User: The target is alpha-galactosidase from Strongyloidea, possibly just one domain: MSNDLRVIAPEFRRILLNRDVIAIDQDPLGRMGRLMAYMSGISIYVKSITPVYAYDTSFAIAMLNRRNRTNAVQLRLRNLGLTNGRGYLLKNLWSNTPVITVYPSHTLRLRVPATGASMYRAELIKPA

The starting binder is a nanobody: DVQLVESGGGLVQAGGSLRLSCAASGFTISTSDVYWGRQAPGKGREWVSDIDPDTGRKYYASSVKGRFTISRDNAKNTLYLQMNNLKPEDTALYYCVKQSDDDVLQRLVWGQGTQVTVSS

Predicted complex (target, then binder):
């Protein structure tokens, strides 16, 4: 990654300096994100992250909008690989919205800002 | 004004069957993200089954696949769960769950639940 990241547009600079995004990038599981879908000018990446329980991982979900208009997406979580029925704690990494519990059948509905990003952490719920 | 009213639970012996119903009001069940979930004693809640509102495909948790069948009656605005070959591990409070239409919060709305108890 270039040492000149500080000259990137301010919204992208904020993404690179976000502590939660840095923690996802540095997650000890060490897996790479994968492009899982492309729709309406938005690339959707999913990365396996910790915690892990019984071979099932937690996930990070990133949506990057390269177009110059805000666009909506709808994403069924099971289609992104989130298949554990115990569920996930879903946190929006850029907002103060409450953490919500989601399941494989959940449809994530959101708008991704023009030339911007949305990111979520989906932490697999610990077994009882 | 969204309501989910579950019924059909009860006490049944292992190997038996029950059919659960979820009567929905305040929204159209066939075009909504509505699921069956459950919570066993001392355990967290879990997803059990749903029908994809866009494709009509049915999905099941691995623990119930082959034994449970989800269906719906659109004219009655009602979701069903046929449970066959019940096991003591299926003992739980069973819920209908609707995903909220709120794009920002996307919260879940839970019914009151119907108790299923499977004796050995």
């Amino acid at each position: 990654m270039s040492n000149d990241l500080r000259v990137i547009a301010p919204e992208f600079r904020r993404i690179l300096l976000n502590r939660d995004v840095i923690a996802i990038d540095q997650d000890p599981l060490g897996r790479m994100g994968r492009l899982m879908a492309y729709m309406s000018g938005i690339s959707i990446y999913v990365k396996s992250i910790t915690p892990v329980y019984a071979y099932d991982t937690s996930f990070a979900i990133a949506m990057l909008n390269r177009r110059n208009r805000t666009n909506a997406v709808q994403l069924r979580l099971r289609n992104l690989g989130l298949t554990n029925g115990r569920g996930y704690l879903l946190k929006n990494l850029w907002s103060n919205t409450p953490v919500i519990t989601v399941y494989p059948s959940h449809t994530l509905r959101l708008r991704v800002p023009a030339t911007g990003a949305s990111m979520y952490r989906a932490e697999l719920i610990k077994p009882a | 004004d969204v309501q989910l009213v579950e019924s059909g639970g009860g006490l049944v012996q292992a190997g038996g069957s029950l059919r659960l119903s979820c009567a929905a009001s305040g929204f159209t069940i066939s075009t909504s993200d509505v699921y069956w979930g459950r919570q066993a004693p001392g355990k967290g809640r879990e997803w059990v089954s749903d029908i994809d509102p866009d494709t009509g495909r049915k999905y099941y948790a691995s623990s119930v696949k082959g034994r449970f069948t989800i269906s719906r009656d659109n004219a009655k605005n009602t979701l069903y769960l046929q449970m066959n070959n019940l096991k003591p591990e299926d003992t739980a409070l069973y819920y209908c769950v609707k995903q909220s239409d709120d794009d920002v919060l996307q919260r879940l709305v839970w019914g009151q639940g119907t108790q299923v108890t499977v004796s050995s």

Where do they meet?

Expert: Mainly along target residues 103 to 109 and at target Arg76 and Arg78. Binder aspartates in CDR1 and CDR2 pair with the site's arginines, while framework Trp47 rests on target Gly85, Tyr103 and Pro104. Numbering is sequential along each chain, with no antibody scheme. None of these binders has been made or tested, so all structures and outcomes are computed.

User: Trial 1 makes the binder mutations Asp33His and Gln99Asp. In CDR1, Asp33 forms salt bridges with target Arg76 and Arg109 and hydrogen-bonds to target Thr107. In CDR3, Gln99 hydrogen-bonds to target His106 and the Thr107 backbone. Is this bad news for binding?

Expert: Yes, it is predicted to be very bad news, and no reliable pose emerges. Losing the salt bridges or shortening residue 99 could be responsible.

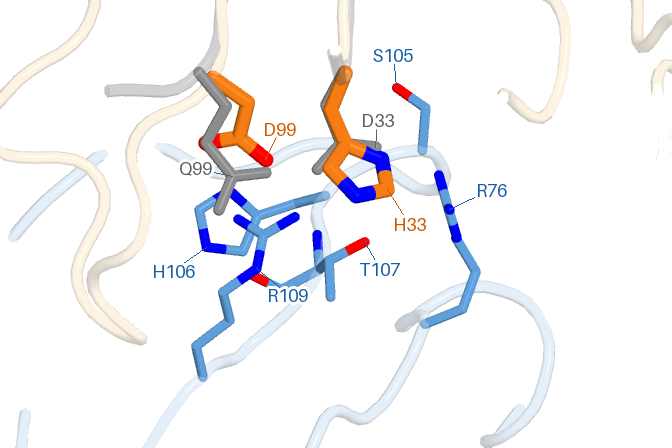
Asp33His and Gln99Asp laid onto the earlier pose near target Arg76, Thr107 and Arg109, with old side chains gray, new ones orange and target residues blue. Only one of the repeated predictions is pictured each time, with dashes for its possible hydrogen bonds; only those that persist from model to model count as bonds in the text.

User: Trial 2 combines Gln99Leu, Ser100Trp and Leu105Ile in CDR3. Gln99 has those hydrogen bonds, while Ser100 grazes target Arg109 and Leu105 grazes target Ile100. Would binding be weaker than at the start, or stronger?

Expert: Weaker, the prediction says, with the binder's placement uncertain. Leucine cannot make glutamine's side-chain hydrogen bonds, though the bulky tryptophan might also interfere.

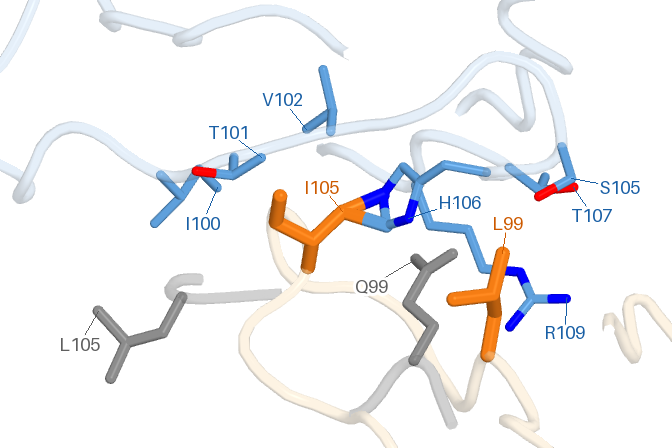
Gln99Leu and Leu105Ile, with target Ile100, His106 and Thr107.

User: Trial 3 is Asp52Gln in CDR2, where the aspartate forms a salt bridge with target Arg76. Is the interaction likely to be reinforced?

Expert: Yes, reinforcement is predicted, making this the best design so far. Gln52 lies against target Arg76 without the salt bridge. Binder Asp33 and Asp54 also pair with that arginine at the start, so a third negative charge may be surplus.

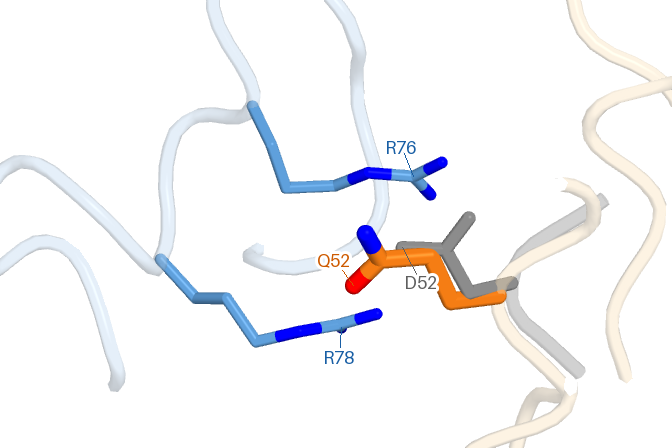
Asp52Gln, with target Arg76 and Arg78.

User: Keeping Gln52, trial 4 adds Tyr35Gln in CDR1 and Asp103Tyr and Gln106Phe in CDR3. Tyr35 touches target Ser105, and Asp103 touches target Arg109. Gln106 lies against target Leu108 and Arg109, hydrogen-bonding to the latter's backbone. Is this bad news?

Expert: Yes, predicted binding is far worse, with no dependable pose. One aromatic ring is removed and two replace smaller polar groups, which may spoil the fit, but no single mutation can be blamed.

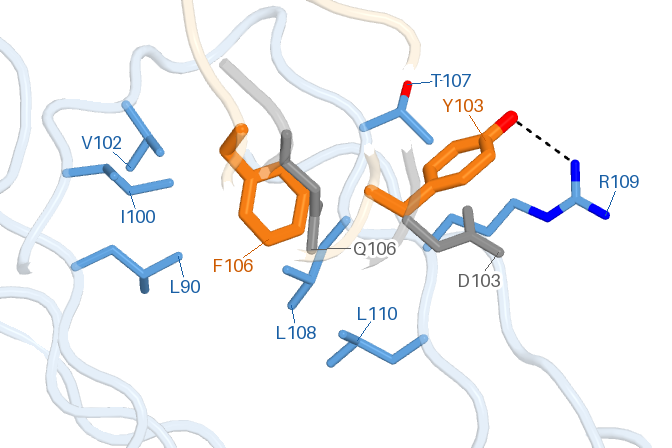
Gln106Phe and Asp103Tyr, with target Ile100, Leu108 and Arg109.

User: Trial 5 changes that same glutamine alone, Gln106Tyr. Would it bind more weakly than the best design so far, or more strongly?

Expert: More weakly, as modelled. Tyr106 meets target Ile100 instead of the glutamine's partners. Binder Tyr35 and Leu108 gain contact with target His106, and that leucine leaves target Tyr103. These mixed changes do not clearly explain the decline.

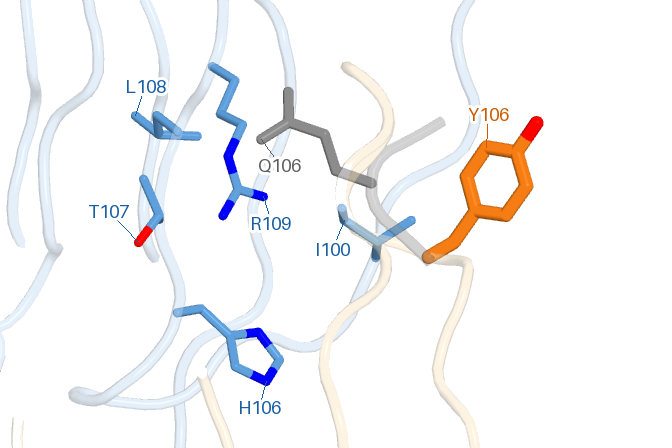
Gln106Tyr, with target Ile100, His106 and Arg109.

User: Trial 6 repeats Asp33His and Gln99Asp, replacing residues that hydrogen-bond to target Thr107, and adds Gln52Glu, where the glutamine rests on target Arg76. Is the interaction likely to be reinforced?

Expert: No, it is predicted to be severely undermined, and the pose is unresolved. Restoring a negative charge at 52 does not rescue the pair from trial 1, which remains the likely cause.

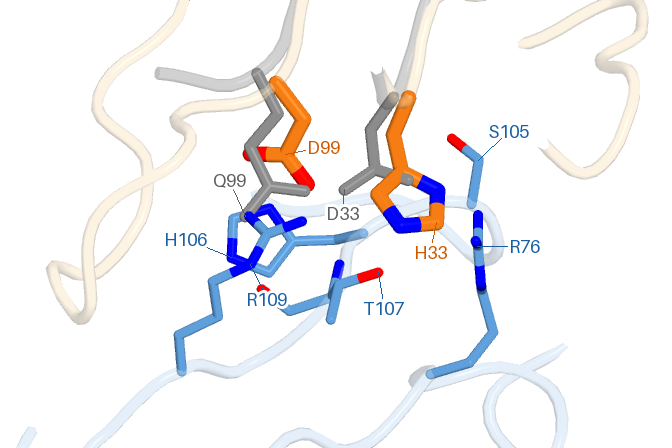
Asp33His and Gln99Asp laid onto the earlier pose, with target Arg76, Thr107 and Arg109.

User: Trial 7 is Val104Tyr, at a CDR3 position with no lasting target contact. Is that bad news for binding?

Expert: Yes, the predicted loss is large. Tyr104 only brushes target Arg109 and Arg111, which hardly explains such a drop. Perhaps the loop, in this sequence, cannot seat the larger ring.

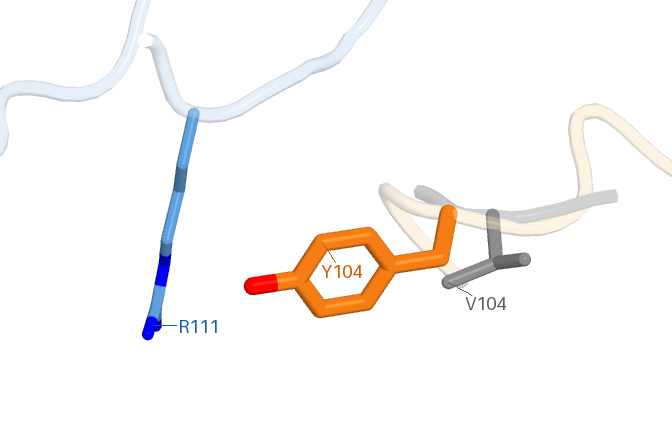
Val104Tyr, with target Arg111.

User: Trial 8 pairs Asp102Glu with Gln106Tyr in CDR3. Asp102 has no consistent partner, and Gln106 holds the backbone of target Arg109. Weaker binding, or stronger?

Expert: Weaker is the expectation. Glu102 finds no partner either, while Tyr106 keeps the backbone bond and lies along target residues 107 to 109. Binder Leu108 again trades target Tyr103 for His106. Tyrosine has now fared worse with and without that bond, so the bond alone seems not to decide matters.

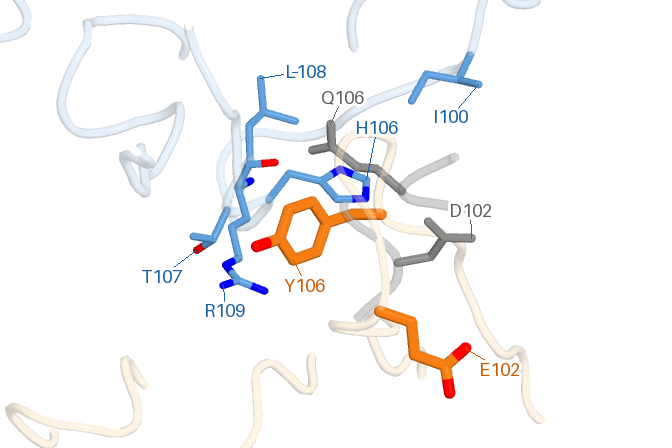
Gln106Tyr and Asp102Glu, with target Thr107, Leu108 and Arg109.

User: Trial 9 combines Asp33Asn, Ser100Ile and Gln106Tyr. Asp33 bridges target Arg76 and Arg109, Ser100 grazes the latter, and Gln106 bonds to its backbone. Is the interaction likely to be reinforced?

Expert: Yes, it is computed to be stronger, and all three mutations are carried forward. Asn33 hydrogen-bonds to the backbone of target Ser105, while binder Ile100 has no stable contact. Tyr106 nestles against target Ile100, His106 and Leu108 and bonds to the backbone of target Thr101. Binder Tyr35 gains a hydrogen bond to target His106, and the backbone of binder Arg45 gains one to target Tyr103. Releasing the salt bridges may let the binder settle where tyrosine fits, though neither Asp33Asn nor Ser100Ile is isolated here.

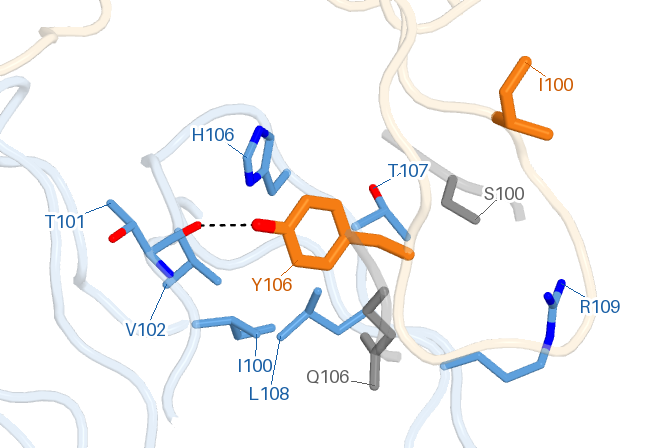
Gln106Tyr and Ser100Ile, with target Ile100, Thr101, His106 and Leu108.

User: Trial 10 makes Asn33Ser, Tyr35Leu and Tyr106Leu, replacing the residues bonded to target Ser105, His106 and Thr101, respectively. Is this bad news?

Expert: Yes, modelled binding falls sharply, and no pose is trustworthy. Leucine lacks tyrosine's ring and hydroxyl, and serine is shorter than asparagine, so several contacts may vanish together.

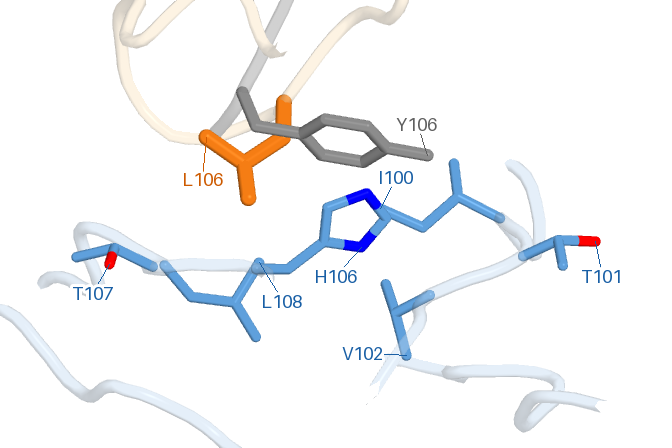
Tyr106Leu, with target Ile100, Thr101 and His106.

User: Trial 11 makes Gln99Pro, Asp103Glu and Leu105Phe. Gln99 bonds to the backbone of target Thr107, Asp103 skims target Arg109, and Leu105 has no regular contact. Would this bind more weakly, or more strongly?

Expert: Far more weakly, by prediction, with no settled placement. Proline removes the side-chain amide and constrains the backbone, which could distort CDR3, although the other mutations may contribute.

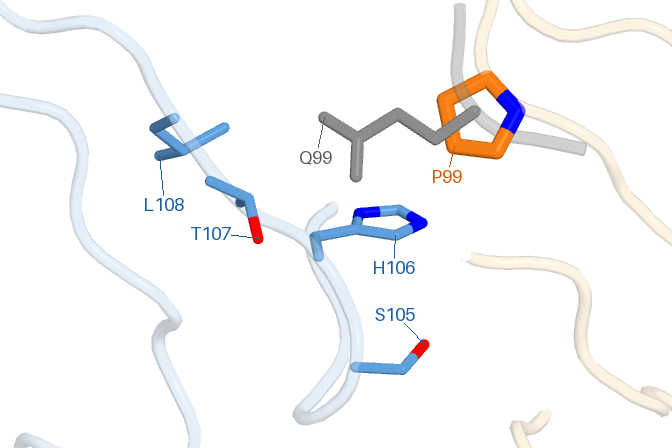
Gln99Pro laid onto the earlier pose, with target His106 and Thr107.

User: Trial 12 pairs Val104Tyr with Leu105Met. Val104 now just reaches target Arg109, and Leu105 still lacks a partner. Is the interaction likely to be reinforced?

Expert: Yes, the prediction favors it, and this becomes the best design so far. Tyr104 sits against target Leu90, Thr97, Ile100 and Tyr120 and hydrogen-bonds to the backbones of target Leu90 and Pro98. Met105 covers target Pro98 and Ile100. Binder Gln52 also gains a hydrogen bond to target Arg76, while Gln99 loses its packing against target Thr107.

A ring and a flexible hydrophobic chain plausibly suit this largely nonpolar patch. Since Val104Tyr fares badly in trial 7, its fit probably depends on Met105, the trial 9 mutations, or both.

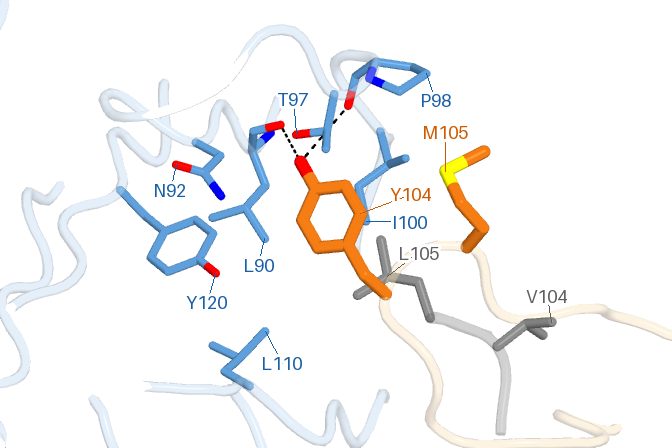
Val104Tyr and Leu105Met, with the old binder laid onto the new pose near target Leu90, Pro98, Ile100 and Tyr120.

User: Trial 13 makes Tyr59Phe and Gln99Ala. Tyr59, in CDR2, leans on target Arg78, while Gln99 touches target His106 and still bonds to the backbone of target Thr107. Is this bad news?

Expert: Yes, much weaker binding is expected, and the pose is uncertain. Phenylalanine keeps the ring, whereas alanine loses glutamine's reach and amide, making it the likelier cause.

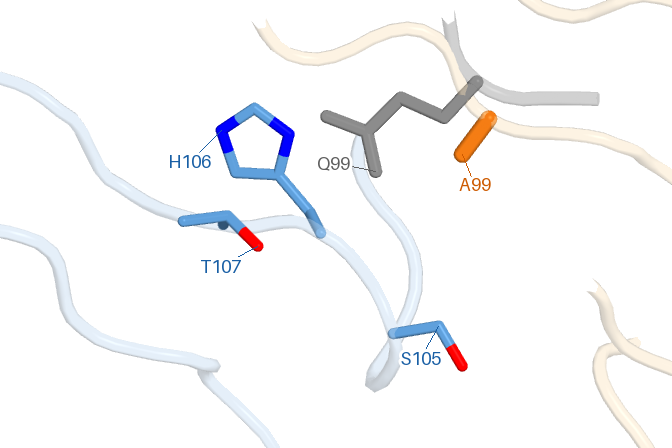
Gln99Ala, with target Ser105, His106 and Thr107.

User: Trial 14 combines Tyr35Leu, Asp50Gln and Tyr104Val. Tyr35 bonds to target His106, Asp50 in CDR2 forms a salt bridge with target Arg78, and Tyr104 occupies the patch around target Leu90. Weaker, or stronger?

Expert: Much weaker in the prediction, which offers no credible pose. Removing two rings and a charge probably loosens three parts of the interface, but their shares cannot be separated.

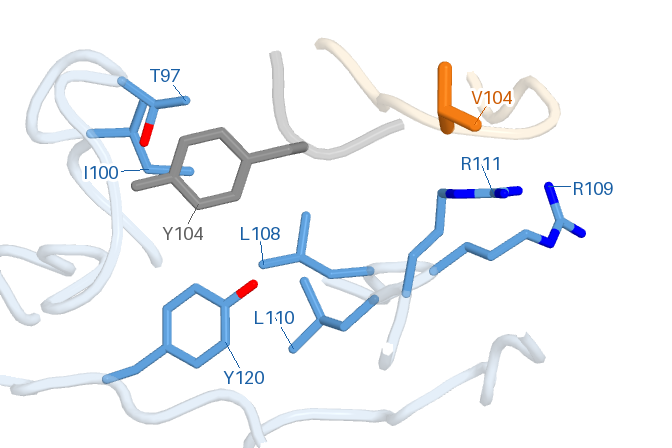
Tyr104Val laid onto the earlier pose, with target Thr97, Ile100 and Tyr120.

User: Trial 15 pairs Tyr59Phe with Asp103Ile. Tyr59 rests on target Arg78, and Asp103 lightly touches target Leu108. Is the interaction likely to be reinforced?

Expert: No, it is predicted to be undermined. Phe59 still meets target Arg78, and Ile103 grazes target Arg109. Neighboring binder Asp102, however, loses its hydrogen bond to target Gln74 and its contacts with target Thr107 and Leu108. That suggests a shift in CDR3, though the missing hydroxyl at 59 could also matter.

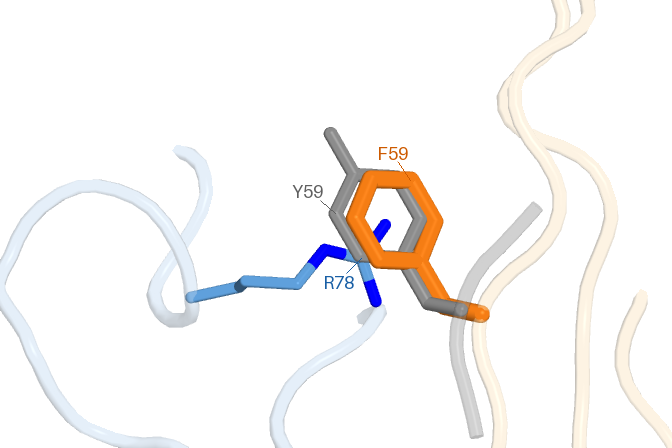
Tyr59Phe, with target Arg78.

User: Trial 16 makes Asn33Leu and Leu108Tyr. Asn33 bonds to the backbone of target Ser105, and binder Leu108, in CDR3, lies against target His106. Is this bad news?

Expert: Yes, computed binding is far poorer, with no clear placement. Leucine cannot replace the amide's hydrogen bond, and tyrosine may crowd target His106. Either could account for it.

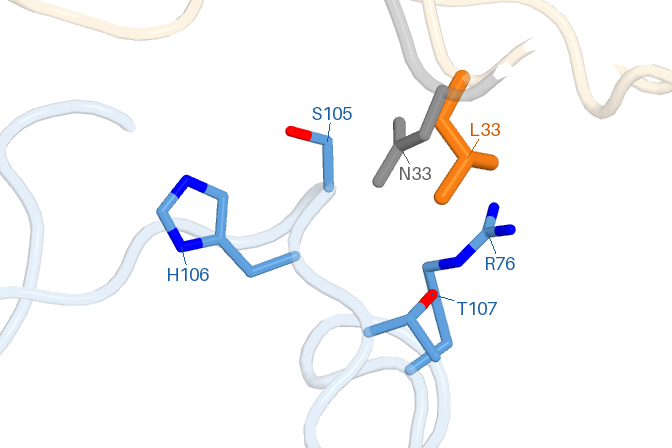
Asn33Leu, with target Arg76, Ser105 and Thr107.

User: Trial 17 is Gln99His alone, replacing the glutamine that touches target His106 and bonds to the backbone of target Thr107. Would binding be weaker, or stronger?

Expert: Far weaker, as predicted, and without a reliable pose. Histidine can form hydrogen bonds, but its rigid ring probably cannot reproduce glutamine's reach and geometry.

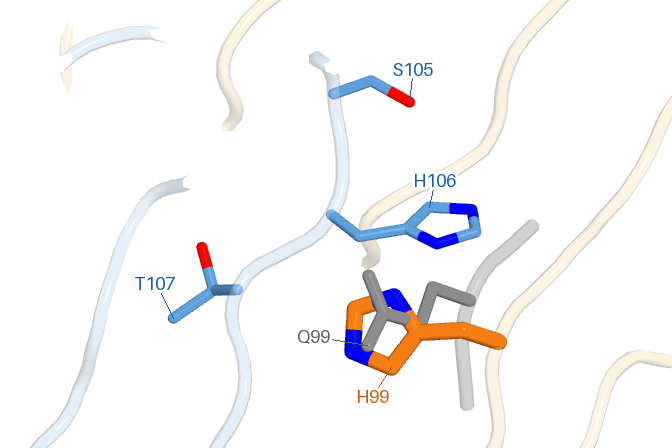
Gln99His, with target Ser105, His106 and Thr107.

User: Which design is best overall?

Expert: The one from trial 12, carrying Asp33Asn, Asp52Gln, Ser100Ile, Val104Tyr, Leu105Met and Gln106Tyr. It is predicted to bind far better than the start, with a confidently modelled interface.

Its sequence is: DVQLVESGGGLVQAGGSLRLSCAASGFTISTSNVYWGRQAPGKGREWVSDIQPDTGRKYYASSVKGRFTISRDNAKNTLYLQMNNLKPEDTALYYCVKQIDDDYMYRLVWGQGTQVTVSS

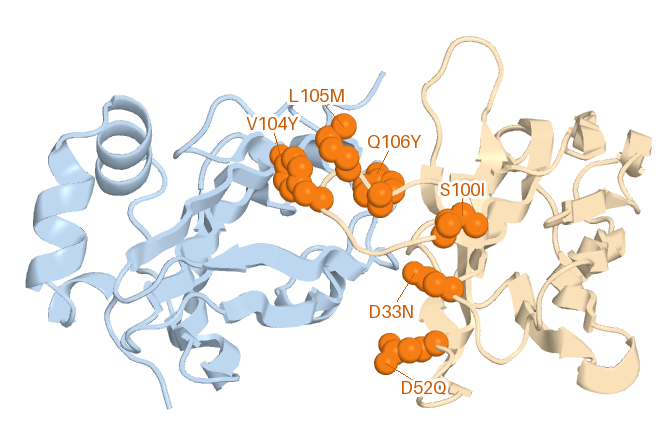
The whole final complex, with the target pale blue, the binder pale orange and side chains that differ from the start as orange spheres.

User: What does this target want from a binder?

Expert: The predictions favor aromatic and hydrophobic side chains around target Ile100, supplied by binder Tyr104, Met105 and Tyr106, with both tyrosines also hydrogen-bonding to the target's backbone. Context matters, since each tyrosine scores as a loss when introduced alone.

Along target residues 105 to 107, they favor neutral hydrogen-bonding partners: binder Asn33, Tyr35 and especially Gln99. Charge appears useful at particular spots. Binder Asp50 pairs with target Arg78 and binder Asp102 with target Arg109, but glutamine is preferred to aspartate at binder position 52. Binder Trp47 and Tyr59 keep their packing from the start.

The predictions argue against replacing Gln99, as every variant doing so fares worse. More tentatively, because those mutations come in groups, they discourage leucine at binder position 33 and swapping the tyrosines at 35, 104 and 106 for smaller aliphatic side chains.